Interviewer: The target is a sporulation protein from Ruminococcus sp.: MIAVNQKPIFADRIELSGNTDIYFDRCRRLLECTDMLMLLEAGGHRIAVWGHSLSASDYSSSGLHISGEIRAIEFDGGL

The starting nanobody, numbered sequentially along its chain, is: DVQLVESGGGLVQPGGSLRLSCAASESIVRRYALAWYRQGPGEQRELVAVILLDGETNYADSVKGRFTISRDNAKNMVYLLMSNLRPEDTAVYYCNRPNLRPWGQGTQVTVSS

Computed backbone of the complex, before any changes:
Amino acid sequence: MIAVNQKPIFADRIELSGNTDIYFDRCRRLLECTDMLMLLEAGGHRIAVWGHSLSASDYSSSGLHISGEIRAIEFDGGL
Amino acid sequence: DVQLVESGGGLVQPGGSLRLSCAASESIVRRYALAWYRQGPGEQRELVAVILLDGETNYADSVKGRFTISRDNAKNMVYLLMSNLRPEDTAVYYCNRPNLRPWGQGTQVTVSS
């Protein structure tokens, strides 16, 4: 018997509402959580959210919500 | 793999100043935010200063008004000018692009009389 990993049909979603709220459908790990930087792993990327007065909520295997003044979002080229 | 190389640490007296340097590649300096972190004895690593691509800077409350981050794109360098140093600033300082690489060796800053 061959075990085959079934890939999702759709990529993980990231939703940005203005520059104040960003929502991740899935978040594998939250690596840093500060008012200046949220560093996380999602969708096979390490993602840096830079800003002011950042806070994280609803962090779980089913997602993450970051709010505050978002100034930059940076993606790694992959892990 | 591109490396970020820290230097400029040393022993200084309280109230002194020190400038740390971070040598990076052109591809890093021009494309990503860069940051200084520090880790004191028995402490977790702490983000202390950041400089974004548009030149905006931000600082941890513990260092505001005393530390200045800057970038020289022509030399592919990032600097941390530390003034009015205190014993609690004693740490290994790291220059990093957090979403790309593991940590380097850092540069030791010791503030002691």

Designer: Every structure and outcome here comes from a computed prediction, not a lab measurement.

Interviewer: Does Y59->N, in CDR2, bind more tightly than our template, the starting nanobody?

Designer: No, about as tightly, by prediction. Either side chain only grazes target M36. Binder D54 loses its salt bridge to target R71, at no apparent cost.

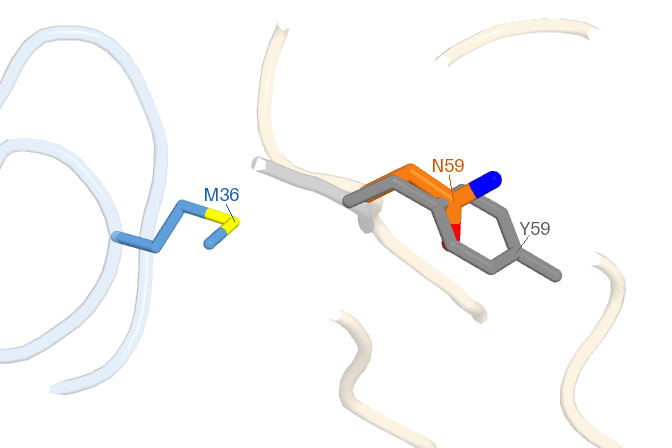
Y59->N beside target M36, with the old side chain gray, the new one orange and target residues blue. These views use one predicted model apiece and draw its polar contacts as dashes; only those that persist from model to model count as bonds in the text.

Interviewer: Can I order Y32->I, N58->R and Y59->N without worrying about losing binding?

Designer: No, predicted binding drops sharply, with no reliable pose. Binder N58 sits against target M36 and hydrogen-bonds to target H52 and the G51 backbone. A long arginine may not fit there, though the CDR1 substitution at 32 could also contribute.

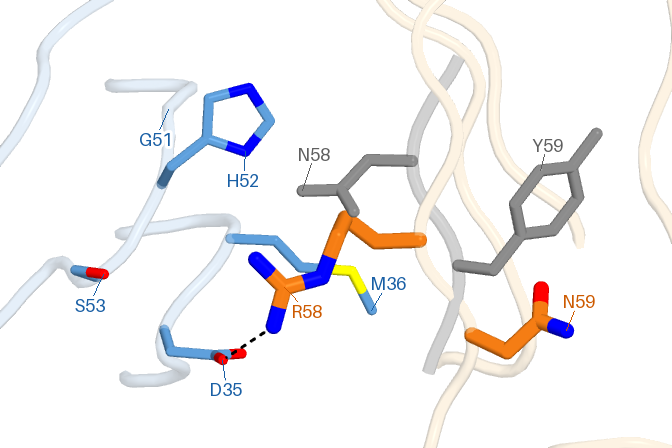
N58->R and Y59->N near target M36, G51 and H52.

Interviewer: Is the variant with A35->V, Y59->R and L100->H a stronger binder?

Designer: No, it is predicted to be far weaker, and its placement is uncertain. The original residues make little or no target contact, so contacts don't explain this.

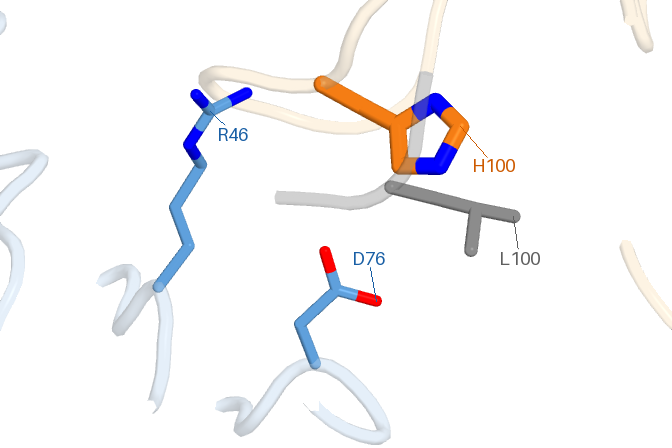
L100->H, laid onto the template's pose, near target R46 and D76.

Interviewer: Does P98->E, in CDR3, hurt or help?

Designer: It hurts predicted binding. Proline rests on target L37, L39 and W50. Glutamate trades that hydrophobic patch for target A48, G77 and a backbone hydrogen bond to R46. It also approaches target E74, and the two acids probably repel.

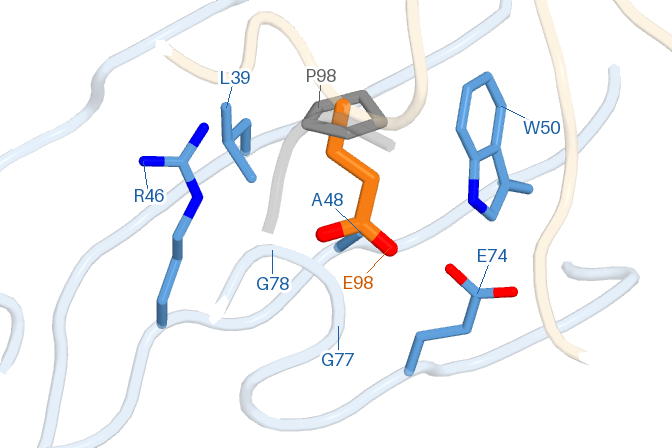
P98->E among target L39, R46, W50 and E74.

Interviewer: Do Y59->W, P98->K and L100->N together bind more tightly?

Designer: No, far less tightly in the prediction, which finds no convincing pose. Another long, charged residue replaces proline at the hydrophobic patch. That is a plausible cause, but it isn't isolated.

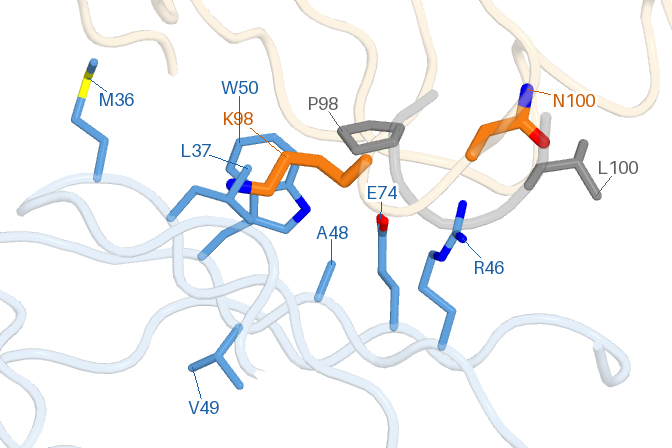
P98->K and L100->N, laid onto the template's pose, near target L37, R46 and W50.

Interviewer: Is L52->I, in CDR2, safe to order?

Designer: Yes, predicted binding holds steady. Leucine touches target W50 and R71, while isoleucine keeps only W50, which seems sufficient. The template stays.

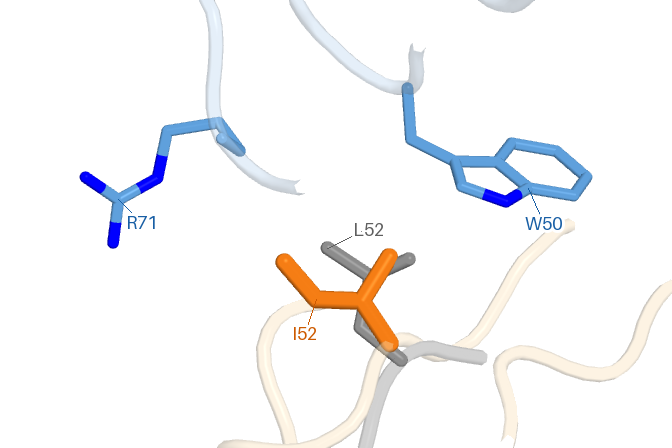
L52->I beside target W50 and R71.

Interviewer: Do Y32->E, A33->G and Y59->Q make a stronger binder?

Designer: No, a weaker one, as modelled. The new glutamate hydrogen-bonds to the target's G78 backbone but sits near its acidic E74. Glycine gives up alanine's packing on target W50 and backbone hydrogen bond to E74. Either CDR1 substitution could be responsible.

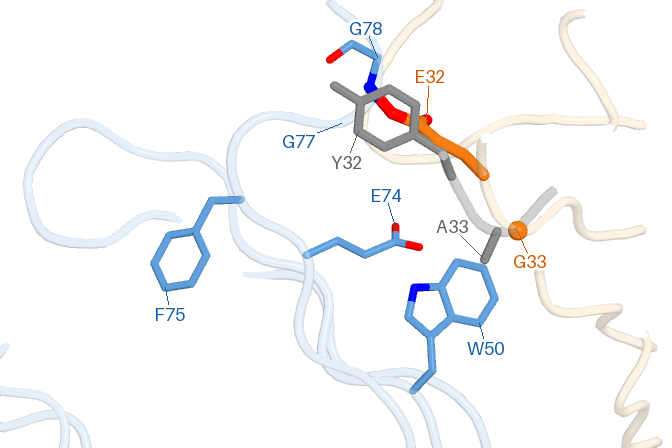
Y32->E and A33->G near target W50, E74 and G78.

Interviewer: Does A35->R, in CDR1, help or hurt?

Designer: It badly hurts predicted binding, leaving no dependable pose. Alanine just brushes target W50, and I infer that this spot cannot accommodate a large, charged side chain.

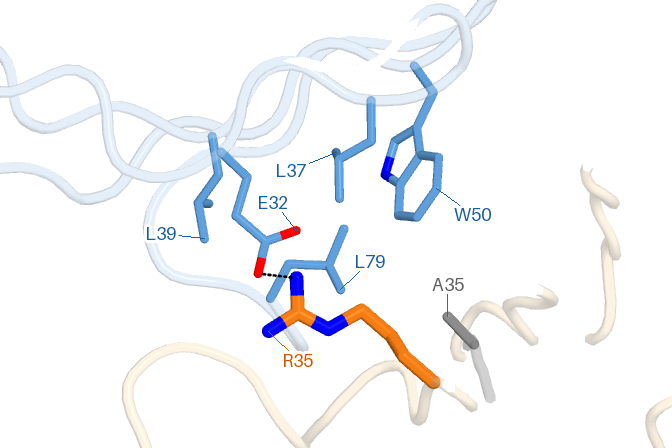
A35->R near target L37, L39 and W50.

Interviewer: Does E56->D, in CDR2, bind more tightly than the template?

Designer: Yes, it is predicted to, and it becomes the template. Both acids touch target H52 and R71, hydrogen-bonding to the first and forming a salt bridge with the second. The contacts don't explain the gain, though shorter aspartate may sacrifice less flexibility to make them.

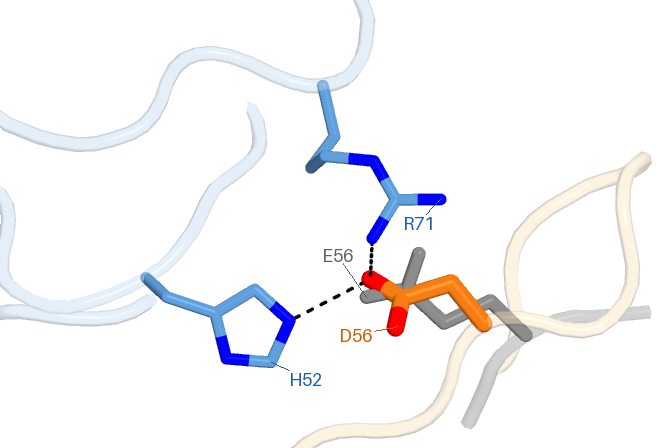
E56->D beside target H52 and R71.

Interviewer: Can I order Y32->F, P98->A and N99->R without losing binding?

Designer: Yes, predicted binding improves, and all three carry forward. Phenylalanine settles against target E74, which tyrosine only skimmed. Alanine keeps proline's contacts with target L37 and W50 and adds a backbone hydrogen bond to R46.

Arginine gives up asparagine's hydrogen bond to the target's E74 backbone, but forms a salt bridge with target E32, touches L39 and bonds through its backbone to R46. Binder Y37 lets go of target E32. No single substitution can take the credit.

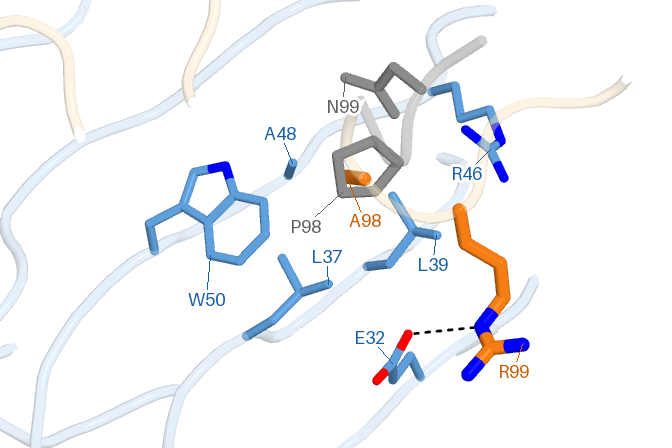
N99->R and P98->A, with the old binder laid onto the new pose, near target E32, L37, R46 and W50.

Interviewer: Is V29->I, in CDR1, a stronger binder?

Designer: No, it is predicted to bind about as well. Neither residue makes lasting target contact, and the template keeps valine.

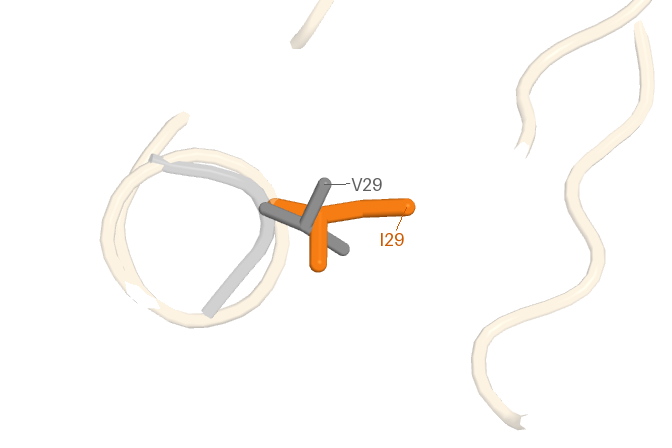
V29->I, with no target residue close enough to draw.

Interviewer: Do V50->I, D56->S and T57->P, all in CDR2, hurt or help?

Designer: They hurt predicted binding. Isoleucine preserves valine's contacts with target M36 and W50, and position 57 still hardly reaches target H52. Serine hydrogen-bonds to target R71 but loses the salt bridge and the hold on H52. That is my suspect, although proline could also strain the loop.

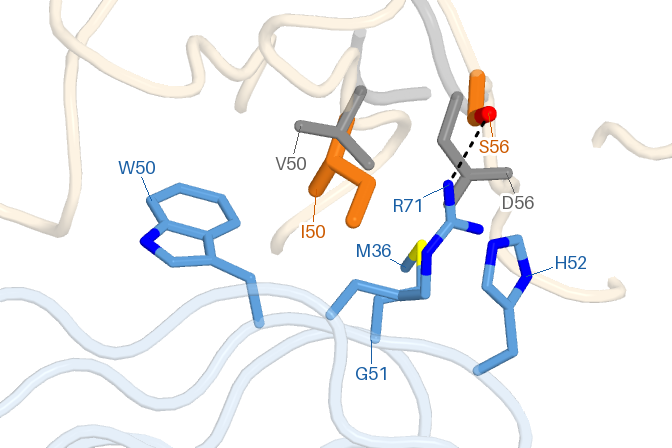
V50->I and D56->S near target M36, W50, H52 and R71.

Interviewer: Does combining L52->I, D54->V and R99->T give tighter binding?

Designer: No, predicted binding weakens. Isoleucine keeps leucine's contacts, but valine cannot form a salt bridge with target R71. Threonine lies against target R46, I47, A48 and D76, losing the salt bridge to E32. Binder positions 98 and 99 both lose their backbone bonds to target R46. These lost polar contacts probably account for the drop.

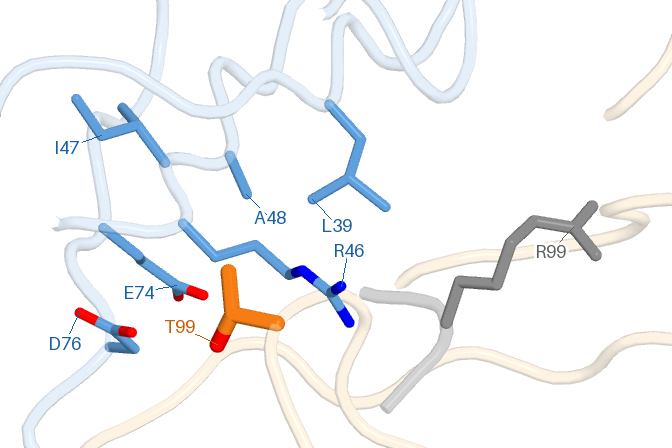
R99->T, with the old binder laid onto the new pose, near target R46, I47, A48 and D76.

Interviewer: Can I safely order V29->I, L100->K and R101->E?

Designer: Yes, predicted binding improves, making this the template. Leucine hardly reached the target, whereas lysine forms a salt bridge with its D76. Binder Y37 also regains its hydrogen bond to target E32. Positions 29 and 101 make no steady contact, and V29->I alone was neutral. Lysine is the likeliest contributor, though E101 may act indirectly.

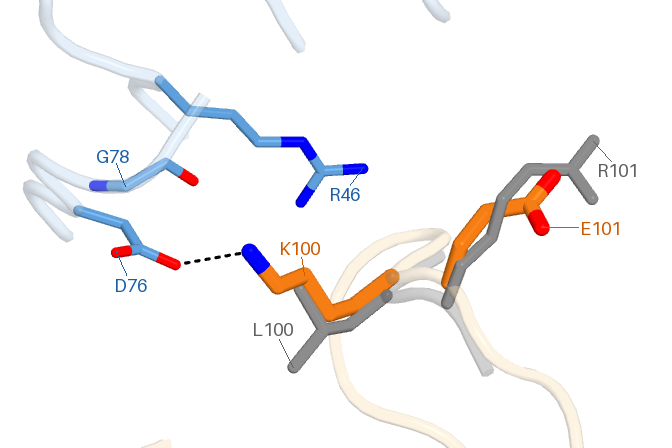
L100->K and R101->E near target R46 and D76.

Interviewer: Is D54->Y, in CDR2, stronger?

Designer: No, its predicted binding is about the same. Tyrosine drops the salt bridge to target R71 and finds no lasting replacement. That bridge looks dispensable, perhaps because binder D56 also pairs with R71. The template stays.

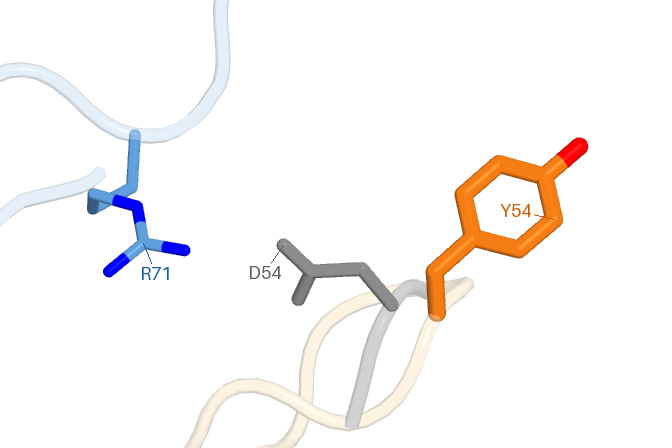
D54->Y beside target R71.

Interviewer: Do V50->F, D56->T and R97->S help or hurt?

Designer: They hurt, the prediction says. Phenylalanine adds contact with target G51. Threonine hydrogen-bonds to target R71 but loses that salt bridge and the H52 contacts. Serine in CDR3 removes a like-charge pairing with target R46, but also a salt bridge to D76, and binder K100 loses its bridge too. The missing charge pairs may outweigh the added packing.

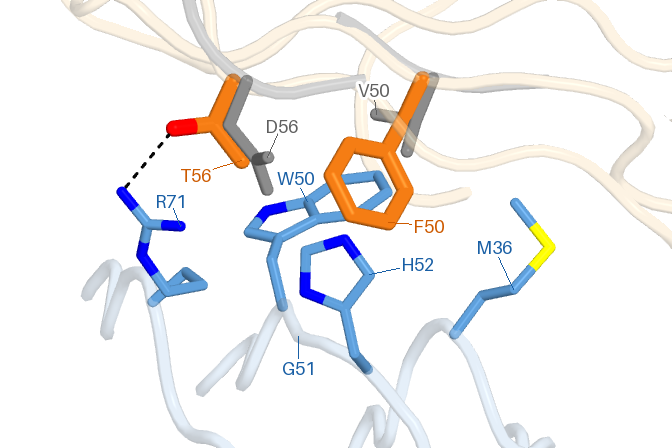
V50->F and D56->T near target G51, H52 and R71.

Interviewer: Do R31->G, V50->G and L52->W bind more tightly?

Designer: No, far less tightly, as computed. Position 31 has no steady contact either way. Glycine at 50 loses valine's packing on target M36 and W50. Tryptophan keeps target W50 but swaps R71 for G51 and H52, while binder L47 loses target W50. I suspect the hydrophobic center is disrupted.

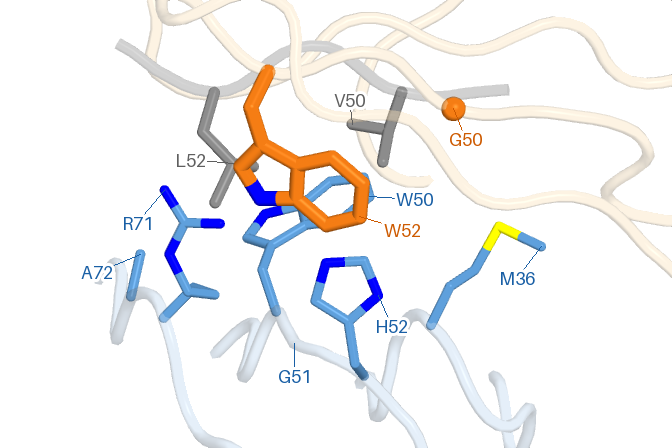
L52->W and V50->G near target M36, W50, H52 and R71.

Interviewer: Can I order V50->W, D54->S and D56->E without losing binding?

Designer: Yes, predicted binding holds steady. Tryptophan retains target M36 and W50, adding G51 and a hydrogen bond to the M36 backbone. Serine loses the bridge to target R71, while glutamate keeps its own and the hydrogen bond to H52. Gains and losses may cancel, and the template stays.

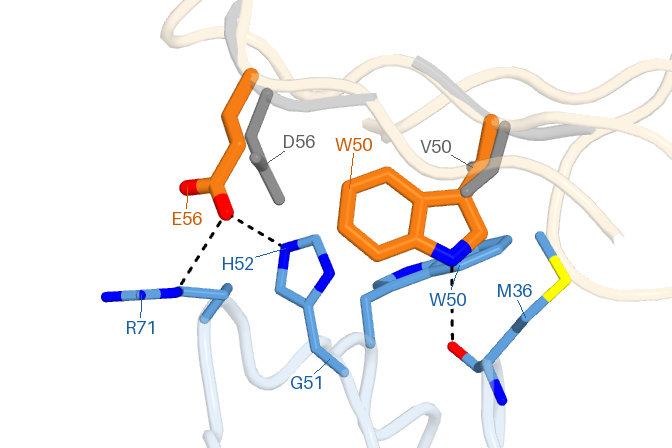
V50->W and D56->E near target M36, W50, H52 and R71.

Interviewer: Which design is best overall?

Designer: The template carrying V29->I, Y32->F, E56->D, P98->A, N99->R, L100->K and R101->E. It is predicted to bind far better than the start, with a confidently modelled interface: DVQLVESGGGLVQPGGSLRLSCAASESIIRRFALAWYRQGPGEQRELVAVILLDGDTNYADSVKGRFTISRDNAKNMVYLLMSNLRPEDTAVYYCNRARKEPWGQGTQVTVSS

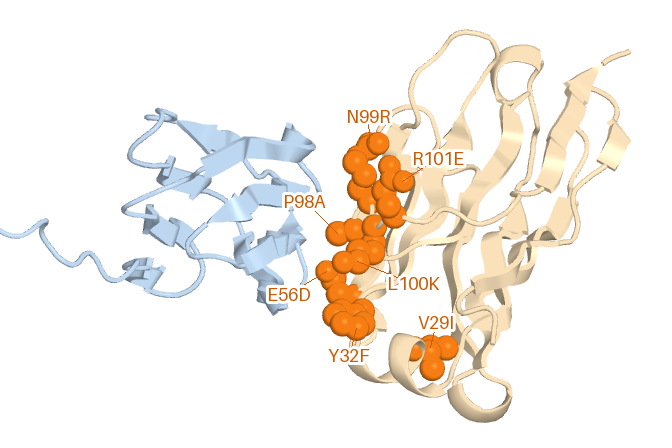
The final complex, with the target pale blue, the binder pale orange and side chains that differ from the start as orange spheres.

Interviewer: What does this target want from a binder?

Designer: The predictions favor hydrophobic cover for target M36, L37 and W50, supplied by binder A33, L47, V50, L52 and A98. Position 50 can take something bulkier, while 98 seems to suit a compact, uncharged residue.

Around that center they favor an acid at binder 56, preferably aspartate, for target H52 and R71, with binder N58 hydrogen-bonding nearby. Positive CDR3 residues meet the target's acids, with R99 facing E32, and R97 and K100 facing D76. Binder F32 rests on target E74, and binder D54 appears optional.

They disfavor arginine at binder 35 and glutamate at 98. On weaker evidence from combined substitutions, they also argue against glycine at 33 or 50, glutamate at 32, arginine at 58, and removing the charge at 56, 97 or 99.